Designing a nanobody against ribonuclease HI

The starting design is a 119-residue nanobody, modelled against a helix and the neighbouring strand of ribonuclease HI from Sphingomonadaceae. All structures and effects described here come from computation, and none from experiment.

Target sequence: MSSVPLKLFFDGGCRPNPGRIEIGVVVRGVTHILDDCGHGTNSDAEWLAAIHALRVARELGAVSVDLRGDSALVVGQARGTARCRSAELRAHRDAFQTLAATFETVKIRHVGRSHNLAGIALARLHPR

Starting nanobody: QVQLQESGGGLVQAGGSLRLSCAASGSLFSIVLMGWYRQAPGKLRELVAAITSDGDITYADSVKGRFTISRDNAKNTVYLQMNSLKAEDTAVYYCNANLQQGETLRAYWGQGTQVTVSS

This is the structural model for those sequences.
């Protein structure tokens, strides 16, 4: 079986910030929304979305994944190029890394906000 | 590009102790996390303990207070000290290293070492 990476978009946020966390994952046109993931900051929400994207990918049986998110900070932290300065951020990074180990490869890439399908899907929860 | 060599498994009575070692060799510059996972027959492989390159440690709830992970950076070796062992700790224990090169994280695994806890 080819190990073509499964592409997943992820986004998370809270309104207000801090506040109730919502996250979204989009994979092959299917939207996975969790609209109450506890309380935290936008950074907590983005991290939880990245972690949930890996959980969705595992449920789909993927062996290699290509994650796309629009937080340069979280992408950099996941890659080890940006520091996690708080215990909360380090806990998210560690959870991400331990779950990522169950895949053959995990890519994580930054995309512009207008190209993040998960952010577009989350925005639909709050129509005018 | 990374080889992981485990040692220290075996048979031990409940309440006993074992110390597992995992030495990493090869292209080590990109290691961001090393750790131990275990798999019992018929179960999924689960995290036991992990340590990041900057020293943060994670334990599974089932082993907190009984197991200690540590690292010797000079030897590129991680250790798992397992105390107060229980029958439910019986499993194959695998060393893991996560390597980050650019956008890609790759997981490497050792061959596994059997830990059997008898009552």
């Amino acid at each position: 079986m080819s190990s073509v990476p499964l592409k997943l978009f992820f986004d998370g946020g809270c309104r207000p910030n801090p506040g109730r966390i919502e996250i979204g994952v989009v994979v092959r046109g299917v939207t996975h929304i969790l609209d109450d993931c506890g309380h935290g900051t936008n950074s907590d929400a983005e991290w939880l979305a990245a972690i949930h994207a890996l959980r969705v990918a595992r449920e789909l049986g993927a062996v290699s994944v290509d994650l796309r998110g629009d937080s340069a900070l979280v992408v950099g932290q996941a890659r080890g190029t940006a520091r996690c300065r708080s215990a909360e951020l380090r806990a998210h990074r560690d959870a991400f890394q331990t779950l990522a180990a169950t895949f053959e490869t995990v890519k994580i890439r930054h995309v512009g906000r207008s190209h993040n399908l998960a952010g577009i899907a989350l925005a639909r929860l709050h129509p005018r | 590009q990374v080889q992981l060599q485990e040692s220290g498994g075996g048979l031990v009575q409940a309440g006993g102790s074992l110390r597992l070692s995992c030495a990493a060799s090869g292209s080590l510059f990109s290691i961001v996390l090393m750790g131990w996972y275990r798999q019992a027959p018929g179960k999924l492989r689960e995290l036991v303990a992990a340590i990041t390159s900057d020293g943060d440690i994670t334990y599974a709830d089932s082993v907190k207070g009984r197991f200690t992970i540590s690292r010797d950076n000079a030897k590129n070796t991680v250790y798992l000290q397992m105390n107060s062992l229980k029958a439910e700790d019986t499993a194959v224990y695998y060393c893991n290293a996560n390597l980050q090169q650019g956008e890609t994280l790759r997981a490497y695994w050792g061959q596994g070492t059997q830990v059997t806890v008898s009552s």

Residues are numbered sequentially along each chain, without an antibody numbering scheme. The nanobody's CDR3 runs along the target strand, with backbone hydrogen bonds from E103 to target I108 and from L105 to target V106. Binder E103 also forms salt bridges with target R79 and R109. Binder L33, Y37, L47, N98, A107 and W109 cover the helix from target Q97 to A101, while D54 and D56 in CDR2 pair with target R90 and R93. Each variant is made from the current lead, the best design so far, and compared with it.

1. What does V32S/E103Q do to the starting design? Predicted binding is greatly reduced, and no reliable pose emerges. V32 in CDR1 only grazes target Q97, whereas E103 in CDR3 pairs with target R79 and R109. Glutamine has a similar shape but no charge, so losing those salt bridges is a plausible cause, though V32S may contribute.

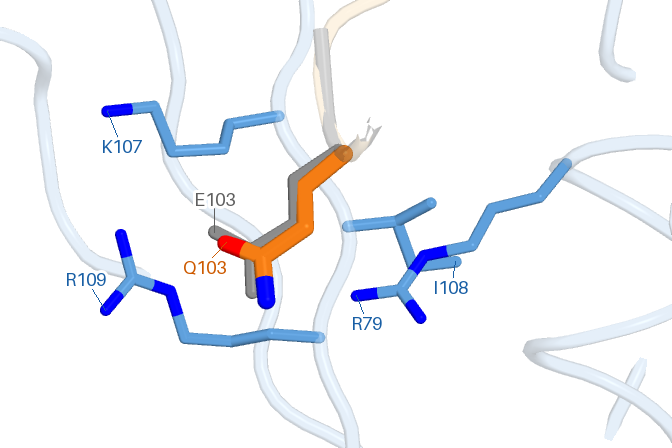
E103Q is shown with target R79, K107, I108 and R109, with the old side chain gray, the new one orange and the target's residues blue. In every panel, a dashed line is a polar contact in that particular model; the description keeps to bonds found in a majority of the models.

2. How does T104D in CDR3 fare? It greatly reduces predicted binding, and the complex cannot be modelled with confidence. T104 rests against target T105, between the binder residues that hydrogen-bond to the strand. Aspartate adds a charge and is poorly suited to extended backbone, which may disturb that pairing.

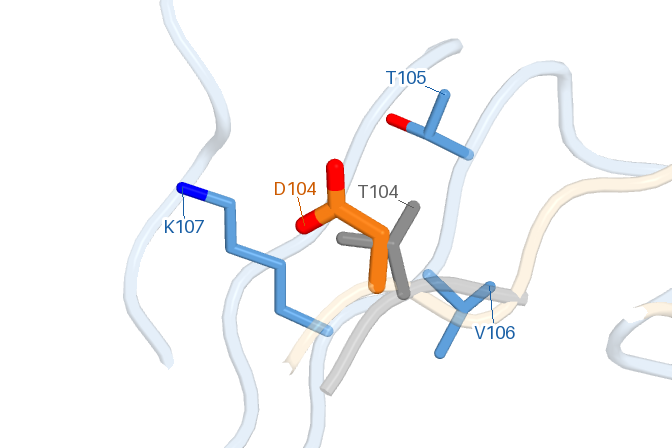
T104D is shown with target T105, V106 and K107.

3. What follows from D54S/N98Y? Predicted binding falls sharply, with no dependable pose. Serine cannot keep the salt bridge from D54 to target R93. N98 in CDR3 hydrogen-bonds to the side chain and backbone of target Q97 and lies against target A101, where a tyrosine ring may be too bulky. Either mutation could be responsible.

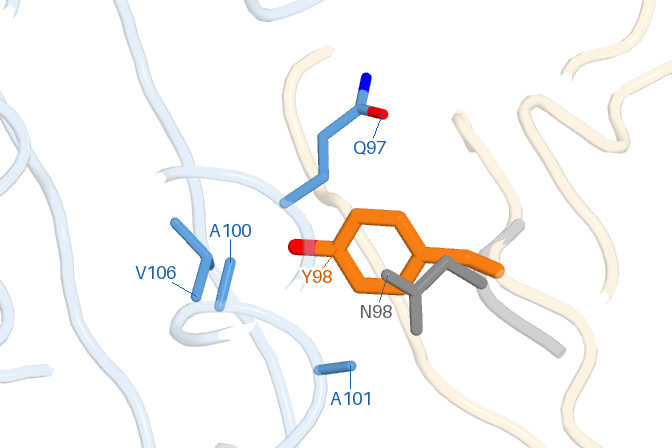
N98Y is shown with target Q97, A100, A101 and V106.

4. What is the effect of N96L, at the base of CDR3? Predicted binding is reduced, and the pose becomes uncertain. N96 makes only marginal contact with target A101, so the contacts do not explain the loss. The asparagine may help support the loop.

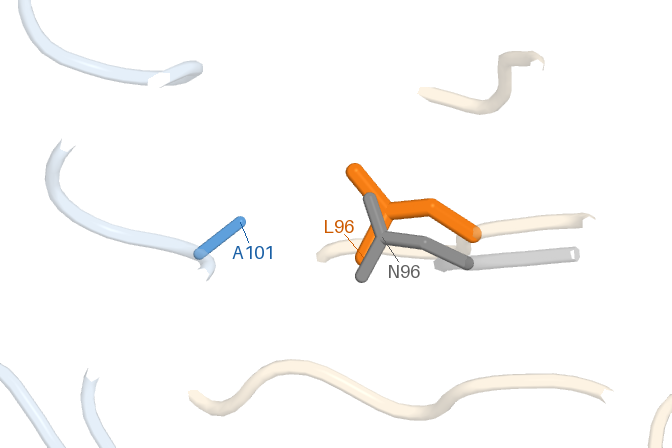
N96L is shown with target A101.

5. How does G102A/L105T, within CDR3, compare with the current lead? It has reduced predicted binding and no well-defined pose. G102 just brushes target R79, but glycine may allow a turn that alanine resists. L105 lies against target Q97 and V106, and threonine offers them a smaller, more polar surface. The two effects cannot be separated here.

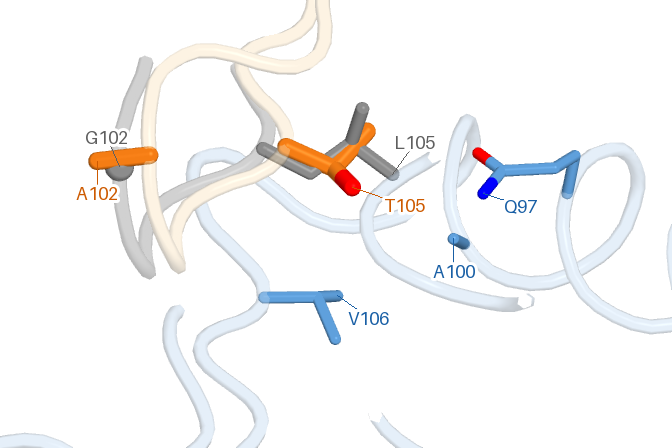
L105T and G102A are shown with target Q97, A100 and V106.

6. What happens with T52A/Q100R? Predicted binding is greatly improved, and this variant becomes the current lead. Position 52 in CDR2 stays at the fringe of target R93 and D94. In CDR3, Q100 lies against target R79, and the longer arginine keeps that contact while reaching T81 in the adjoining target loop. That reach may explain the gain, although neither mutation is tested alone. The improvement comes even though binder D56 loses its salt bridge to target R93.

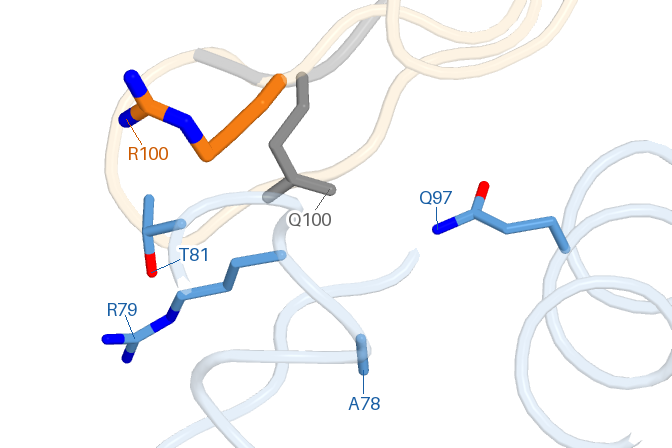
Q100R is shown with target A78, R79, T81 and Q97.

7. What does A52D/A107N do? It reduces predicted binding. D52 gains a salt bridge to target R93, but binder D54 loses its own, so the arginine merely changes partners. N107 in CDR3 touches target A101, as the alanine did. Elsewhere, binder V32 gains contact with target R79 and G80, while at target T98, binder L47 loses contact and Y37 gives up its backbone hydrogen bond for a side-chain one. This shift may cost more than it brings.

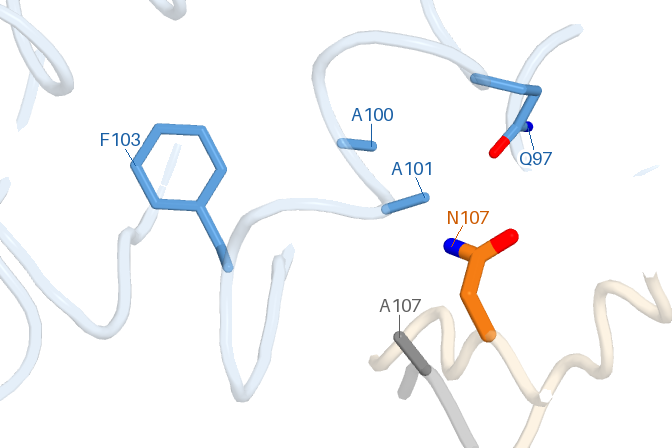
A107N is shown with target Q97, A100, A101 and F103.

8. Where does L33T/N98H leave the design? Predicted binding is much reduced, and no convincing pose is found. L33 in CDR1 covers target Q97 and T98, and N98 sits beside it on target Q97 and A101. A shorter side chain at 33 and a polar ring at 98 may both spoil the fit against the helix.

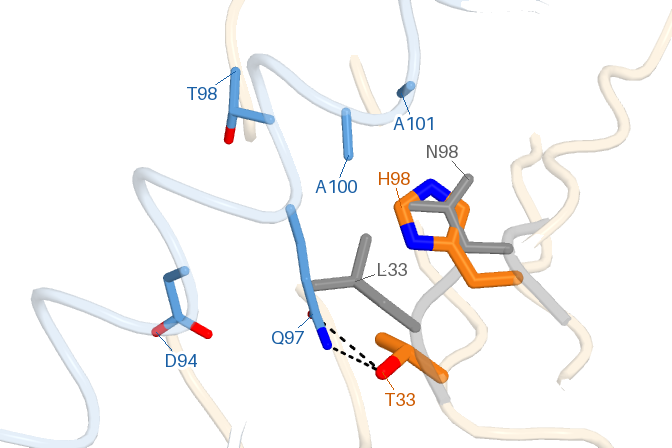
N98H and L33T are shown with target D94, Q97, T98, A100 and A101.

9. What difference does E103D make? Predicted binding is essentially unchanged, and the current lead keeps E103. The shorter aspartate loses target R79 and lies against target K107 and R109. It retains the salt bridge to target R109 and the backbone hydrogen bond to target I108, which suggests that these matter more than reaching R79.

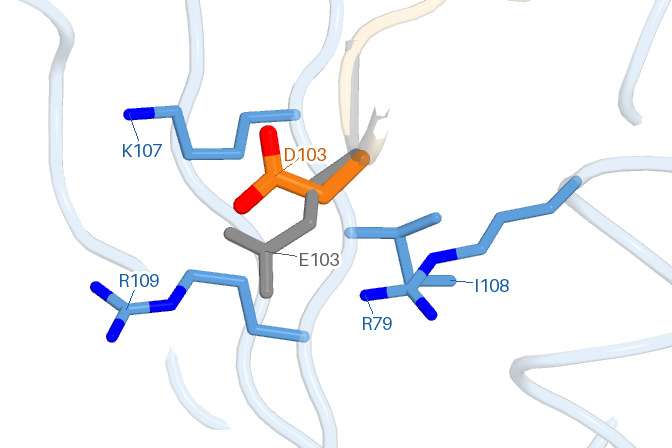
E103D is shown with target R79, K107, I108 and R109.

10. How does the design respond to L33E? Predicted binding drops steeply, leaving no trustworthy pose. Leucine gives target Q97 and T98 a nonpolar cover, whereas glutamate would put a charge in that sheltered spot, near acidic target D94. This single mutation suggests that position 33 needs a hydrophobic side chain.

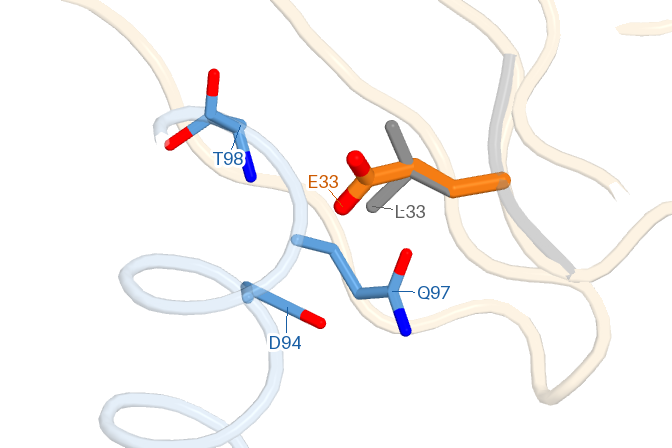
L33E, laid onto the earlier design's pose, is shown with target D94, Q97 and T98.

11. What comes of M34S/A107P? Predicted binding is improved, and both mutations pass into the current lead. Position 34 in CDR1 has no consistent target contact before or after. A107 touches target A101, and proline extends that contact to target F103 and E104, just past the helix. Its ring may fill this corner and stiffen CDR3, though an indirect effect of M34S cannot be excluded.

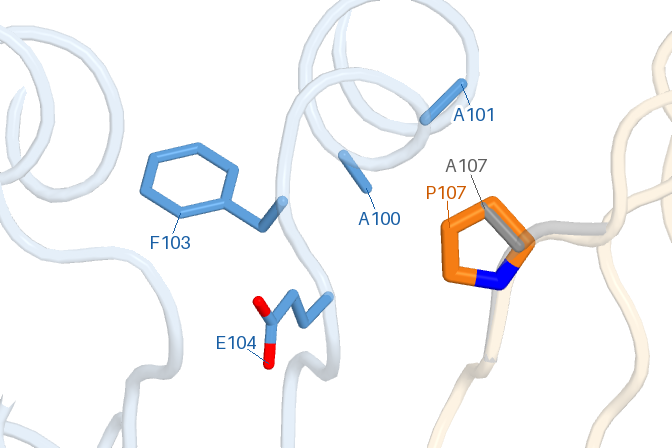
A107P is shown with target A100, A101, F103 and E104.

12. What is the result of D56E in CDR2? Predicted binding is reduced. Glutamate keeps the contact and salt bridge with target R90, and even avoids the close approach to like-charged target D94. Binder V32 gains target R79, but L47, N98 and P107 lose their contacts with target T98, A101 and F103, respectively. The longer side chain may nudge the nanobody out of its seat on the helix.

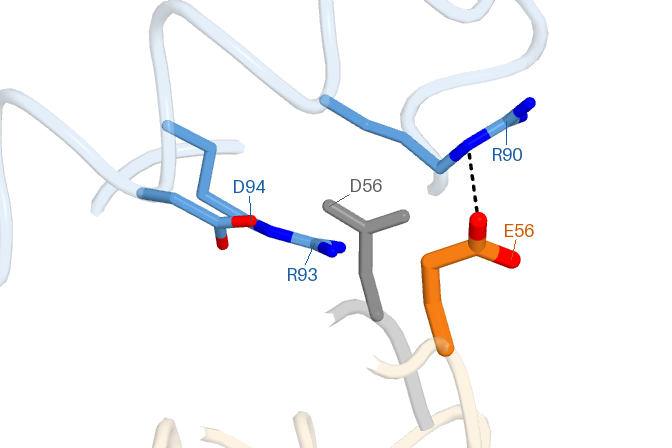
D56E is shown with target R90, R93 and D94.

13. How does R100Y/E103R perform? It greatly reduces predicted binding. Y100 lies against target A78 and R79, but lacks the contact with target T81 and the hydrogen bond that R100 makes to the backbone of target R79 in the current lead. R103 places a positive charge beside target R79 and R109, and both the salt bridging and the backbone hydrogen bond to target I108 disappear. Repulsion is a likely cause, though both mutations remove contacts.

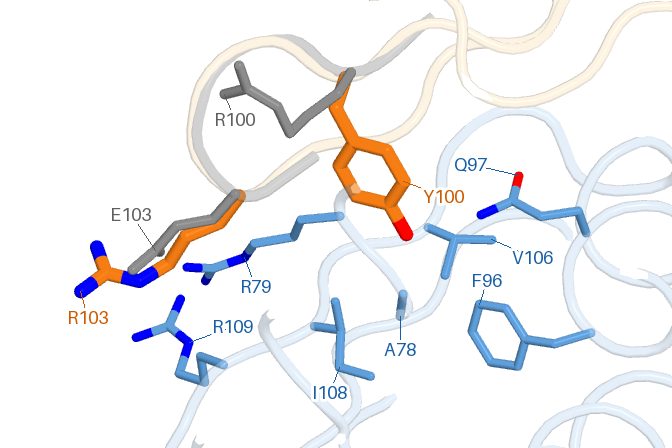
E103R and R100Y are shown with target A78, R79, Q97, I108 and R109.

14. What does T104F/L105V change? Predicted binding stays about the same, so neither mutation is kept. F104 lies against target K107 where threonine met target T105, and binder V32 gains contact with target Q97. V105 preserves the backbone hydrogen bond to target V106. Both new residues are uncharged and suit a strand, which may be why they are tolerated where T104D is not.

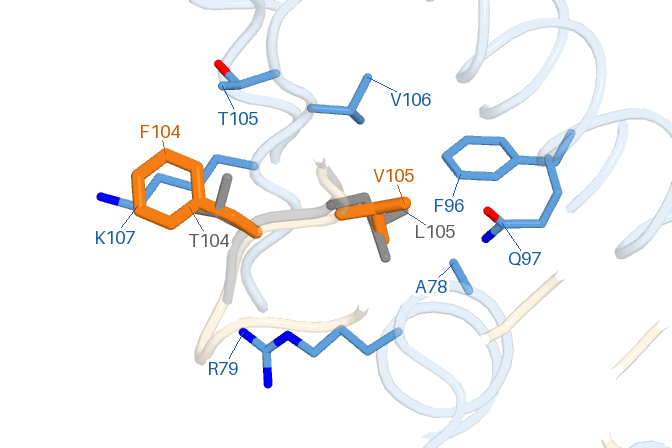
L105V and T104F are shown with target Q97, T105, V106 and K107.

15. What about D56S? Predicted binding is effectively unchanged, and D56 stays. Serine gives up the salt bridge to target R90, but hydrogen-bonds to target R93 and removes the like-charge pairing with target D94. Binder V32 and Y37 gain contacts, while L47, N98 and R100 lose some. These trades appear to balance, so the salt bridge to target R90 is replaceable.

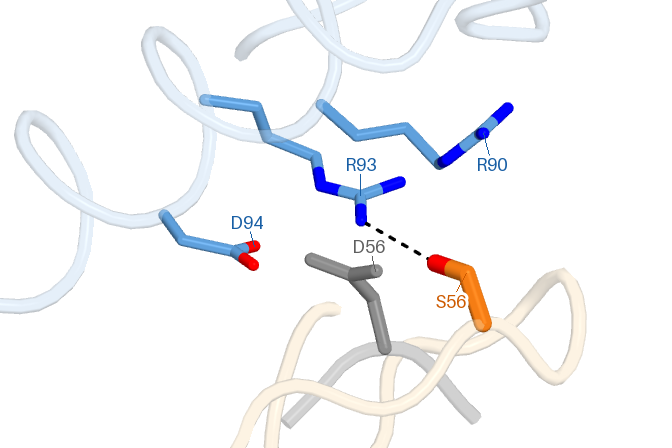
D56S is shown with target R90, R93 and D94.

16. What effect does R100P have? Predicted binding is greatly reduced. Proline scarcely reaches target R79, and the arginine's backbone hydrogen bond to that residue and contact with target T81 are gone. Further along CDR3, binder R106 loses target T105 and P107 loses target F103. Proline probably both removes a useful side chain and distorts the loop.

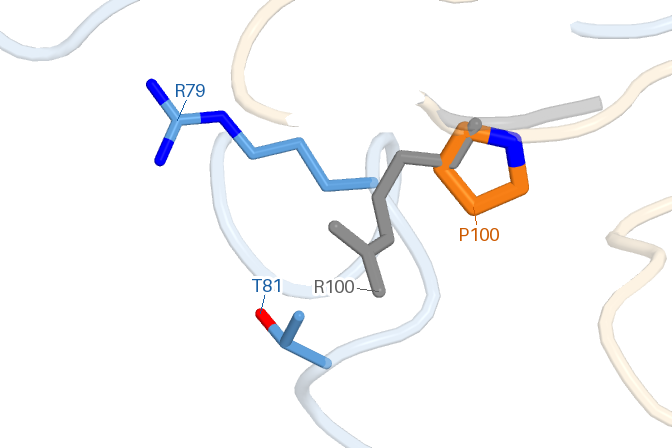
R100P is shown with target R79 and T81.

17. How does D56R/N98D fare? There is a large reduction in predicted binding, and no secure pose. Arginine at 56 would face target R90 and R93 with a like charge. Aspartate at 98 would bury a charge against target Q97 and A101, and lacks asparagine's hydrogen-bond donor. Either could account for the result.

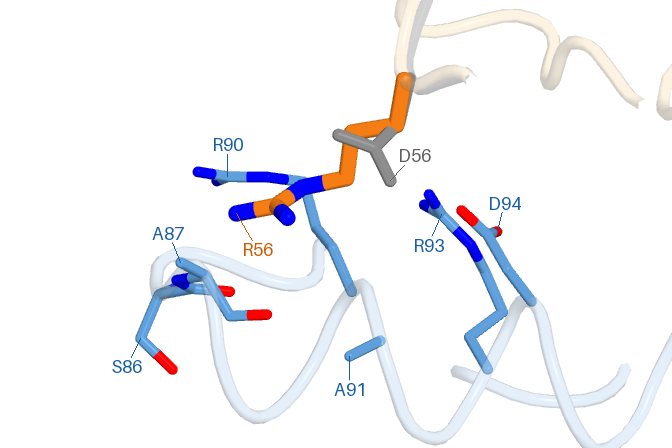
D56R, laid onto the earlier design's pose, is shown with target R90, R93 and D94.

18. What happens with N98L? Predicted binding is greatly improved, and the mutation joins the current lead. Leucine gives up the hydrogen bonds to target Q97 and instead packs against target Q97 and A101. Binder V32 gains contact with target Q97 and D56 with target D94, while W109 loses target A101. This stretch of helix seems to favor a snug nonpolar side chain over hydrogen bonding. Tyrosine, histidine and aspartate offer no such fit, although each was tried only with a second mutation.

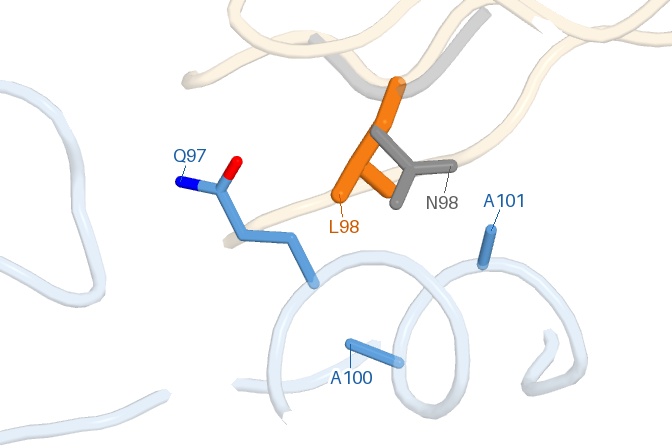
N98L is shown with target Q97, A100 and A101.

The best design overall carries M34S/T52A/N98L/Q100R/A107P. Its predicted binding is greatly improved over the start, and its interface is modelled with confidence.

Final nanobody: QVQLQESGGGLVQAGGSLRLSCAASGSLFSIVLSGWYRQAPGKLRELVAAIASDGDITYADSVKGRFTISRDNAKNTVYLQMNSLKAEDTAVYYCNALLRQGETLRPYWGQGTQVTVSS

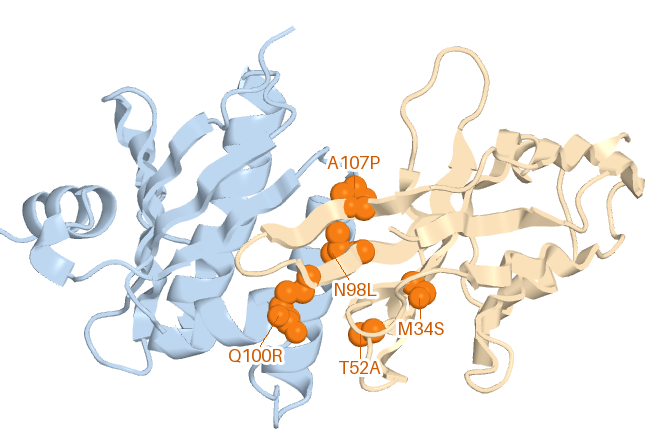
The whole final complex is shown with the target pale blue, the binder pale orange and the side chains that differ from the start as orange spheres.

The predictions favor a binder that covers target Q97, T98 and A101 with nonpolar side chains, especially leucines at binder positions 33 and 98. Framework Y37 and L47 flank this patch, and proline at 107 suits the corner by target F103, though it arrives together with M34S. Along the target strand, they favor backbone pairing from binder 103 and 105 to target I108 and V106, with glutamate or aspartate at 103 facing target R109 and uncharged, strand-friendly residues at 104 and 105. Arginine is the best residue tried at binder 100, where it reaches target R79 and T81. In CDR2, D54 pairs with target R93, and a short side chain, aspartate or serine, serves at 56.

The predictions argue against glutamate at binder 33 or 56, leucine at 96, proline at 100 and aspartate at 104. On the weaker evidence of paired mutations, they also disfavor a ring or a charge at 98, loss of the acid at 103, and arginine at 56 or 103, where it would face the target's own arginines.